How does a small protein grip a surface that is mostly hydrocarbon but edged with charges? That was the problem posed by this site on a DUF2059 domain-containing protein from an unclassified Leisingera. Its helices presented phenylalanine, leucine, isoleucine and methionine side chains to be covered, alongside polar groups that needed either water or a hydrogen-bonding partner. Every complex here was a computer model and every binding outcome a prediction, with nothing measured.

The target sequence: MAGVNEDLEFIVTETVTAELFEAALQSQRQLILSAMNNDLQEKGIRVSDLDSFMDIIMEEFVASFTEEMQKRTKDIYLDLFTKSEIQGIAAFYQTAPGQALIQKTPALMTRGADMGREVGRSSVSKLMPRVTRRMEEEGIIIDSPSVTDKLLNAFN

The starting design, a 65-residue minibinder: FSFSFFDYFLDFILEQLYNKSKNEKNKKRIEKVKSDLQKYQLGGGDDDDLKEILEQIFEVFFDLD

Here is the predicted structure of the unmutated complex.
């Protein structure tokens, strides 16, 4: 019978992966590449294959980040879940639906982030007239546009 | 959403560079970049602001040794 440590190792190895984090970085790839190239050009350094050079650097940082995230995720599981629940979660991830969820999580996260931006933008447009009306009714005045912007960002 | 994965990843990189830095000059450079990143994250800057932060990260990374 697998112990809780074996179940946790399986869970984090399957769900907290370098592939997940690399996929999350793809939307920023061109910006990252441009920034690295600008710095190298400023230093007069030439690289024969800039894309491969960036891949090596990012792979090493992502590997280190993944390892740290796996350690912290195990601690979170031990804090939040019983041994029986951890066993059940590990067993679920061994099923076909469990594996499908793991494989599709990067797409879910991308689509979730897109939805969050859309909902947040819509919510702010509905919220601020109501907040403004209540402030006027109660005689509350904010004399700093920066504070207003920070409040809007806090709701995102 | 203002604290996306990319934001956490950049914070992680800067912490690693800080811990590996051998001298106070580089640690102060890294602290400056961390402060600029935090301002970007709170103020919602644009891609040009983010690109400048990334350039500073690479600058520190290539100078760390």
């Amino acid at each position: 019978m697998a112990g809780v440590n074996e179940d946790l190792e399986f869970i984090v190895t399957e769900t907290v992966t370098a592939e997940l984090f690399e996929a999350a970085l793809q939307s920023q790839r061109q910006l990252i590449l441009s920034a690295m190239n600008n710095d190298l050009q400023e230093k007069g350094i030439r690289v024969s294959d800039l894309d491969s050079f960036m891949d090596i650097i990012m792979e090493e940082f992502v590997a280190s980040f993944t390892e740290e995230m796996q350690k912290r995720t195990k601690d979170i599981y031990l804090d939040l879940f019983t041994k029986s629940e951890i066993q059940g979660i590990a067993a679920f991830y061994q099923t076909a639906p469990g594996q499908a969820l793991i494989q599709k999580t990067p797409a879910l996260m991308t689509r979730g982030a897109d939805m969050g931006r859309e909902v947040g933008r819509s919510s702010v447009s509905k919220l601020m007239p109501r907040v403004t009306r209540r402030m006027e009714e109660e005689g509350i005045i904010i004399d700093s546009p920066s504070v207003t912007d920070k409040l809007l960002n806090a709701f995102n | 959403f203002s604290f996306s994965f990319f934001d956490y990843f950049l914070d992680f990189i800067l912490e690693q560079l800080y811990n590996k830095s051998k001298n106070e000059k580089n640690k102060k450079r890294i602290e400056k970049v961390k402060s600029d990143l935090q301002k970007y994250q709170l103020g919602g800057g644009d891609d040009d602001d983010l690109k400048e932060i990334l350039e500073q990260i690479f600058e520190v990374f290539f100078d760390l040794d």

The binder approached the site with two helices. Helix 1 contributed F5, F6, F9, F12 and I13, while helix 3 contributed L50, L54, F58, F61 and F62, together with the charged K51, E55, E59 and D63. Each variant added substitutions to the best design so far, and all substitutions named here belong to the binder.

## Variant 1

For this binder, F6Y/K51I/E59Q was predicted to hinder binding severely. F6 had rested against the target's L25, Q28 and I32, K51 had hydrogen-bonded to target S34, and E59 had sat near the like-charged target D39. The variant could not be placed reliably, so there were no new contacts to read. Losing the hydrogen bond, or pushing a hydroxyl toward nonpolar residues, may have outweighed any relief of repulsion.

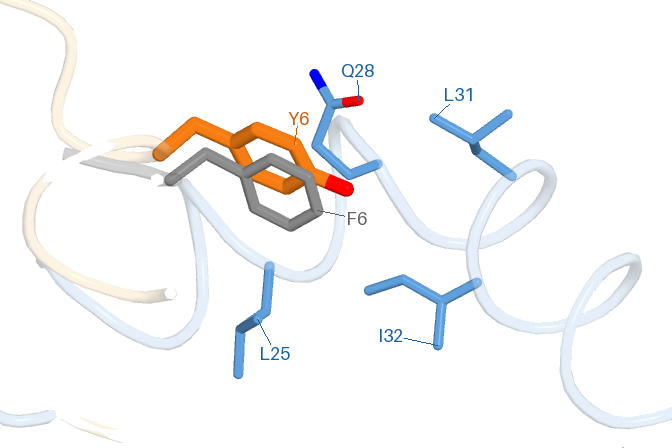
F6Y among target L25, Q28, L31 and I32, with the old side chain gray, the new one orange and the target's residues blue. Only one of the repeated predictions is pictured each time, with dashes for its possible hydrogen bonds; the text goes by what most predictions agree on, which may be fewer bonds.

## Variant 2

Against the starting design, F6L/F12E ranked far lower for predicted binding. No dependable pose emerged. Leucine shrank the side chain at 6, while glutamate replaced a ring that had covered the target's S64, F65 and E68. An acid beside both a phenylalanine and another acid was the likelier culprit, though the substitutions were not tested apart.

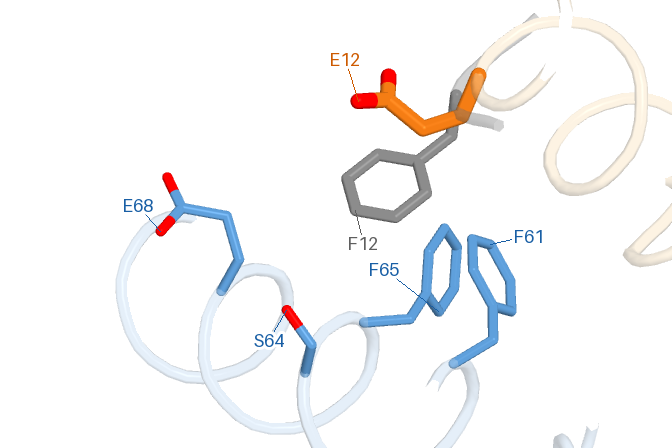
F12E with target F61, S64, F65 and E68.

## Variant 3

F5Y/F6H/E59Q was expected to weaken the complex greatly. Its binding geometry was left unresolved. Binder F5 had nestled among target F21, A24, L25 and F65, with F6 sharing L25. Making both rings more polar may have raised the cost of stripping water from this patch.

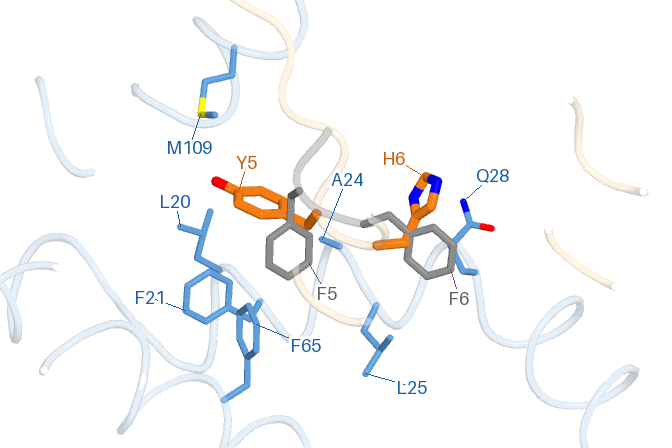
F5Y and F6H near target F21, A24, L25, Q28 and F65.

## Variant 4

The prediction for F6W/D63P was reduced affinity. Tryptophan kept the old contacts with target L25, Q28 and I32, so the larger ring appeared to fit. Proline, however, only grazed target K43, with which D63 had formed a salt bridge. The binder's backbone at 59 and 62 now hydrogen-bonded to that lysine, and binder F1 reached target M109, but these gains apparently fell short.

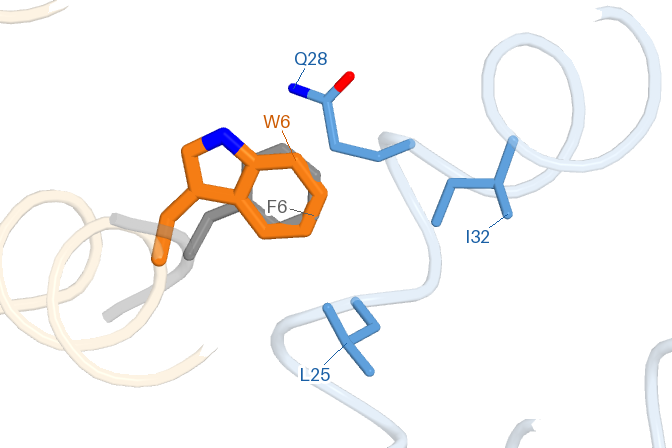
F6W against target L25, Q28 and I32.

## Variant 5

Carrying F6S/E59Y, the binder was predicted to be weaker than the starting design. Serine made no lasting contact where F6 had met target L25, Q28 and I32. Y59 leaned on target K43 and hydrogen-bonded to it through the backbone, while binder D63 lost its salt bridge there. Either loss could have mattered, although the complex still held a pose without a ring at 6.

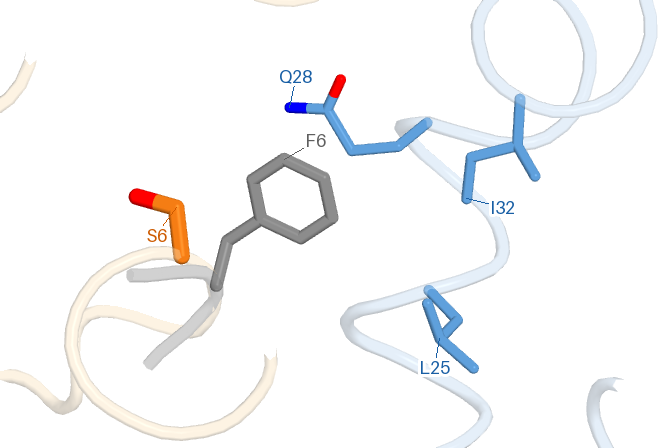
F6S with target L25, Q28 and I32.

## Variant 6

Incorporating F5L/L54F/F58H sharply reduced the computed affinity. The model offered no trustworthy arrangement. L54 had fitted against target L31, I32 and A35, and F58 against target I32, A35, M36 and D39. Besides trimming position 5, the variant put a bulkier residue and a more polar one on neighboring turns of helix 3, plausibly spoiling their fit.

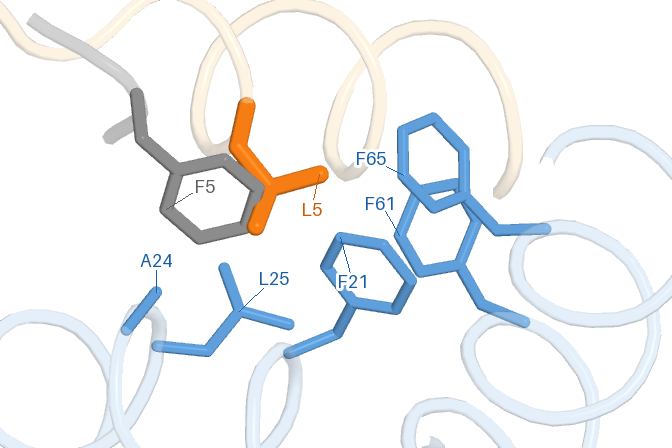
F5L among target F21, A24, L25, F61 and F65.

## Variant 7

F5Y/E55L/F61L hindered predicted binding badly. Again the binder found no settled position. Leucine at 55 could not reproduce the glutamate's hydrogen bond to target N38, and leucine at 61 removed a ring that had met the target's I57 and its own F61. Either loss, or the added hydroxyl at 5, could have been responsible.

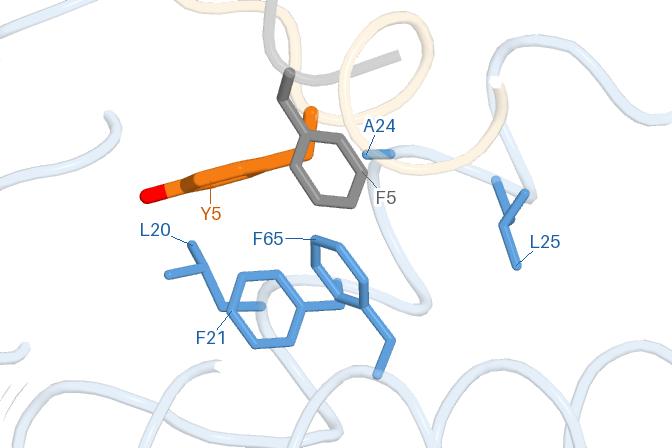
F5Y beside target L20, F21, A24, L25 and F65.

## Variant 8

Set beside the starting design, F1Y/L42E/E59Q ranked lower for modeled binding. Binder positions 1, in a loop, and 42, in helix 2, made no persistent target contact before or after. Q59 now rested against target D39 without the former repulsion. That looked favorable, so the contacts did not explain the decline.

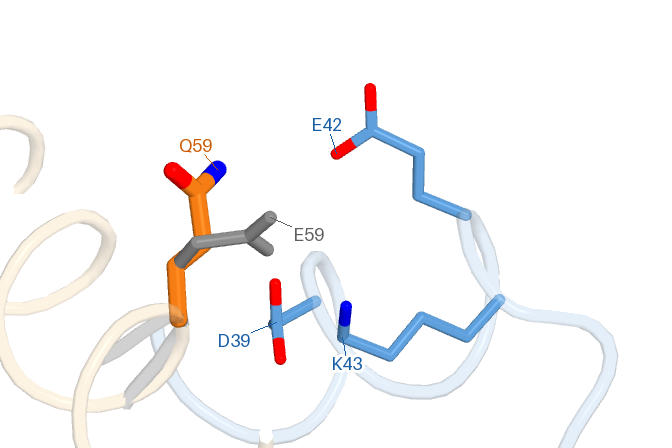
E59Q with target D39, E42 and K43.

## Variant 9

F9A/E55K was expected to make the complex much weaker. Binder F9 had spanned target L25, M58, F61, V62 and F65, whereas alanine reached only F61. K55 traded the hydrogen bond to target N38 for contact with D39 and a salt bridge to the target's E42. The whole binder shifted, its F5 leaving target L25 and its K51 leaving target A35. I would infer that the new ion pair could not replace a well-surrounded ring.

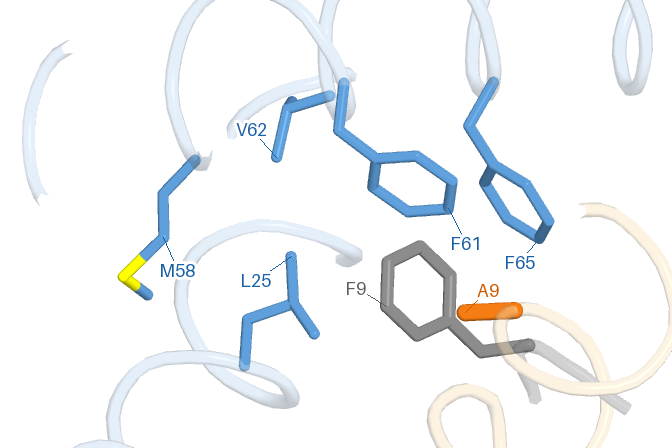
F9A among target L25, M58, F61, V62 and F65.

## Variant 10

The forecast for F12I/L42Y was a large drop in affinity. No reliable complex was obtained. Binder L42 had been out of steady contact with the target, which pointed toward position 12, where isoleucine may have covered target S64, F65 and E68 less well than a flat ring. An effect of Y42 on the binder's fold remained possible.

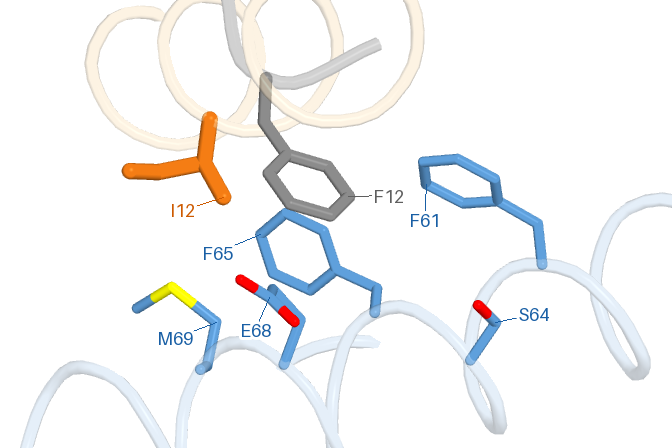
F12I with target F61, S64, F65, E68 and M69.

## Variant 11

With F1I/F12L, the binder was predicted to be far weaker than the starting design. Its placement was uncertain. Binder F1 had no regular partner on the target, so suspicion fell again on losing the ring beside target F65. Hydrophobicity alone seemed insufficient at 12.

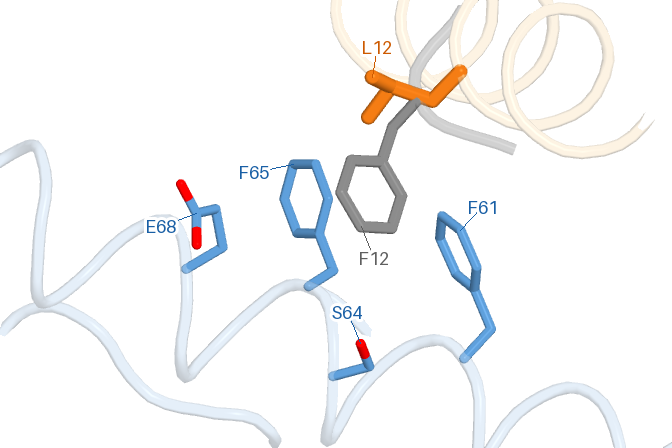
F12L with target F61, S64, F65 and E68.

## Variant 12

Introducing E55Y/F61H cut the predicted affinity steeply. It yielded no convincing pose. Tyrosine put a bulky ring where glutamate had hydrogen-bonded to target N38, and histidine brought polar nitrogens to a position facing target I57 and F61. The same binder positions had changed in variant 7, and their effects still could not be separated.

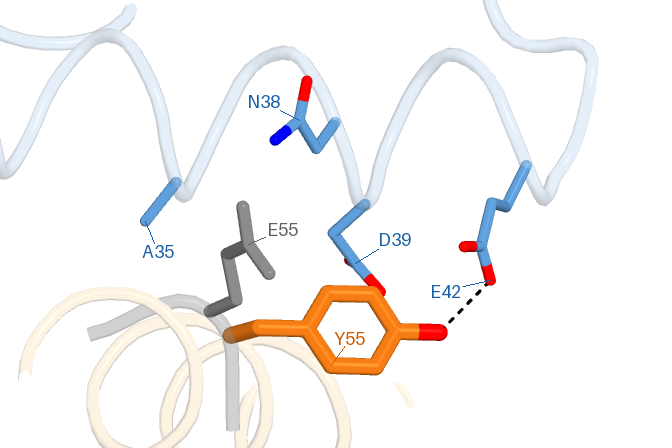
E55Y near target A35, N38, D39 and E42.

## Variant 13

In the models, I13L/L54A strongly hindered binding. The binder could not be positioned with confidence. Leucine altered the branching of a side chain touching target F61, while alanine removed most of the bulk facing target L31, I32 and A35. A gap at 54 was a reasonable, though unproven, explanation.

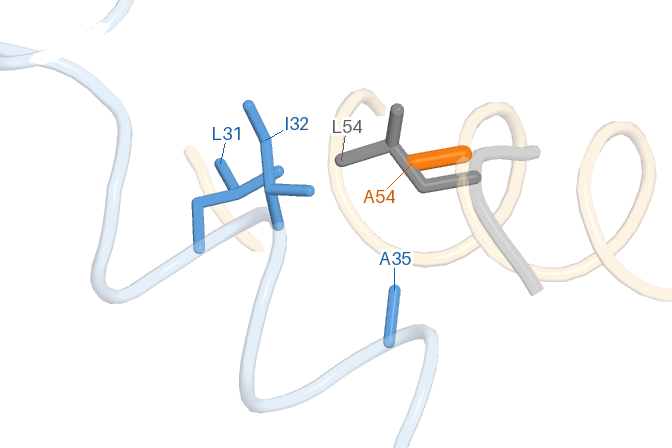
L54A facing target L31, I32 and A35.

## Variant 14

Compared with the starting design, F12I/E55N ranked far lower for predicted binding. No clear binding mode appeared. The shorter asparagine may have failed to reach target N38, but isoleucine at 12 had now fared poorly with two different companions, strengthening the case for a ring over target F65.

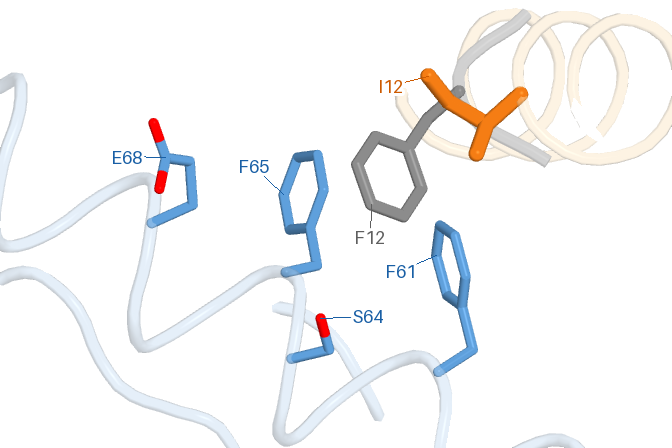
F12I with target F61, S64, F65 and E68.

## Variant 15

I13V/K51H was expected to strengthen the complex. Valine, though smaller, still touched target F61. Histidine kept the lysine's contacts with target L31, S34 and A35, including the hydrogen bond to S34, and added another to the backbone of A35. A compact ring able to both pack and hydrogen-bond may have suited this partly polar edge, even though binder E55 now lay near the like-charged target E42. Both substitutions were carried forward.

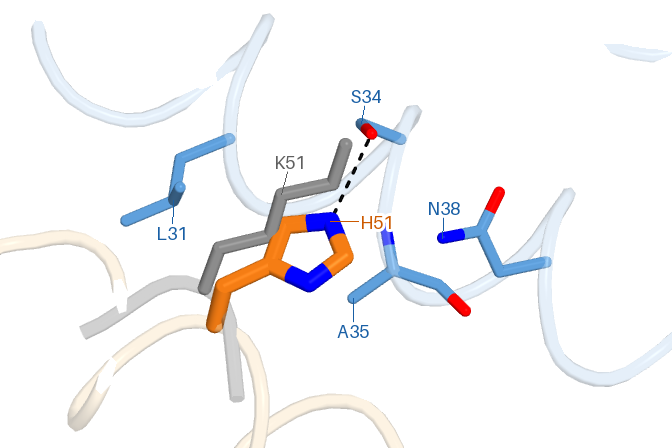
K51H with target L31, S34, A35 and N38.

## Variant 16

The prediction for F3D/F12Y/E59S was higher affinity than the best design so far. Y12 preserved the ring's packing on target S64, F65 and E68 and added hydrogen bonds to both the side chain and backbone of S64. S59 removed the negative charge near target D39 and hydrogen-bonded to target K43. D3 just brushed target Q28, where F3 had made no stable contact.

Elsewhere, binder H51 gained contact with target N38, and binder F58 left target D39. The new hydrogen bonds offered a plausible explanation, without singling out one substitution. All three were kept.

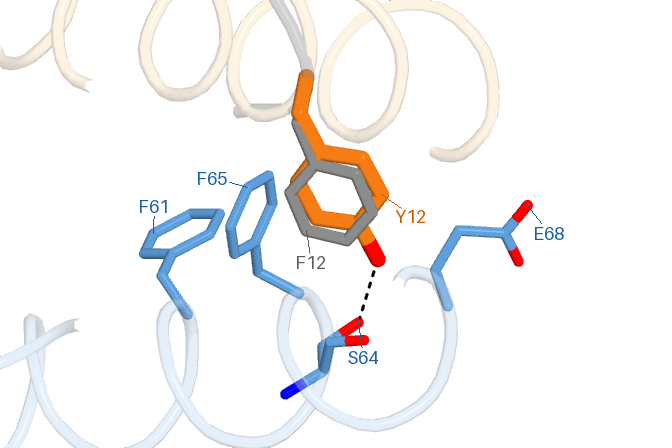
F12Y with target F61, S64, F65 and E68.

## Variant 17

Carrying F9K/F61Y/F62Y, the binder was predicted to be much weaker than the best design so far. It had no credible pose. Lysine brought a charge to the nonpolar pocket around binder position 9. The tyrosines added hydroxyls where binder F61 had met target I57 and F61, and binder F62 had met target M36, L40, F53 and I57. Unlike position 12, these sites offered no obvious polar partner.

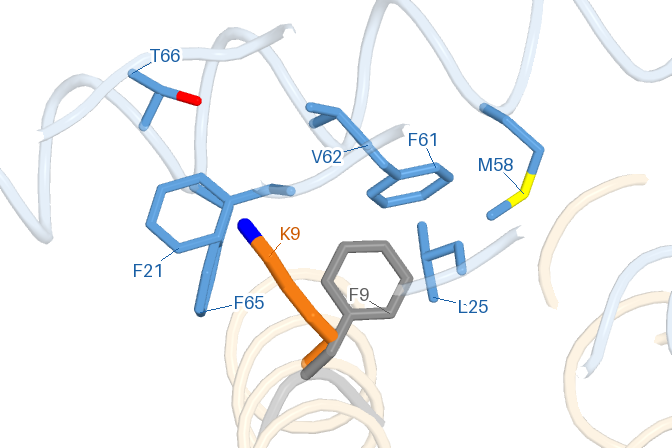
F9K, laid onto the earlier design's pose, among target L25, M58, F61, V62 and F65.

## Variant 18

Incorporating F5I/Y8A boosted the computed affinity over the best design so far. I5 retained target F21 and A24 but gave up L25 and F65. Binder Y8, which by then rested on target F65 and M69, became an alanine that scarcely reached F65, and binder F6 lost target I32. These shrinking contacts did not explain the gain, though alanine may have favored the helix. Both substitutions were retained.

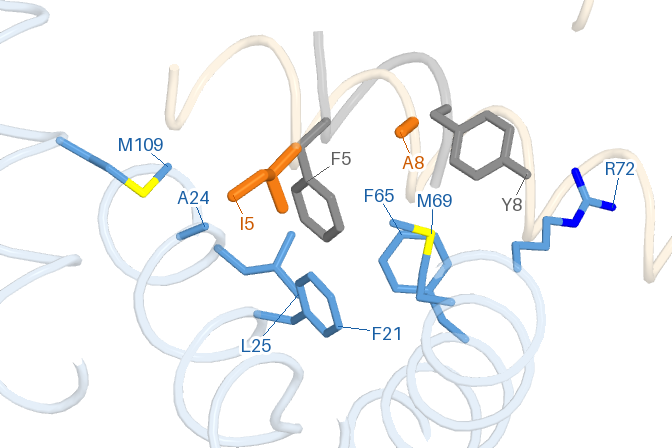
F5I and Y8A near target F21, A24, L25, F65 and M69.

## What the target favored

The best design overall was variant 18, which combined F3D/F5I/Y8A/F12Y/I13V/K51H/E59S. It ranked far above the start for predicted binding, with a confidently modeled interface.

Its sequence: FSDSIFDAFLDYVLEQLYNKSKNEKNKKRIEKVKSDLQKYQLGGGDDDDLHEILEQIFSVFFDLD

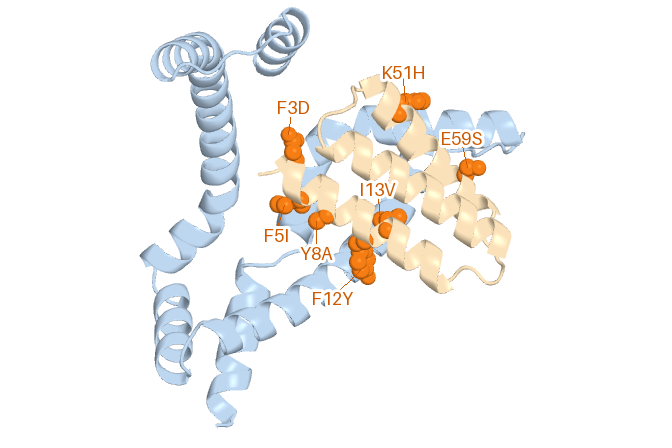
The whole final complex, with the target pale blue, the binder pale orange and the side chains that differ from the start as orange spheres.

Because substitutions always came in groups, the lessons about single positions remained inferences. The predictions favored a hydrophobic center, with binder F9 in the pocket formed by target L25, M58, F61, V62 and F65. Helix 3 extended it, with L50 and L54 at target L31, F58 at target I32 and M36, and the binder's F61 and F62 around target I57. The best design also kept F6 against target L25 and Q28, while the smaller I5 and V13 sufficed at target F21 and F61, respectively.

At the rim, the models favored side chains that could hydrogen-bond. Binder Y12 supplied a ring for target F65 and a hydroxyl for S64. H51 engaged target S34 and A35, E55 engaged target N38, and the small, neutral S59 bonded to target D39 and K43, with binder D63 forming a salt bridge to that lysine.

The predictions argued against shrinking or charging position 9, removing the ring at 12, greatly resizing 54, or putting polar groups at 58, 61 and 62. On this target, they favored keeping the center nonpolar and placing polar atoms where a partner was within reach.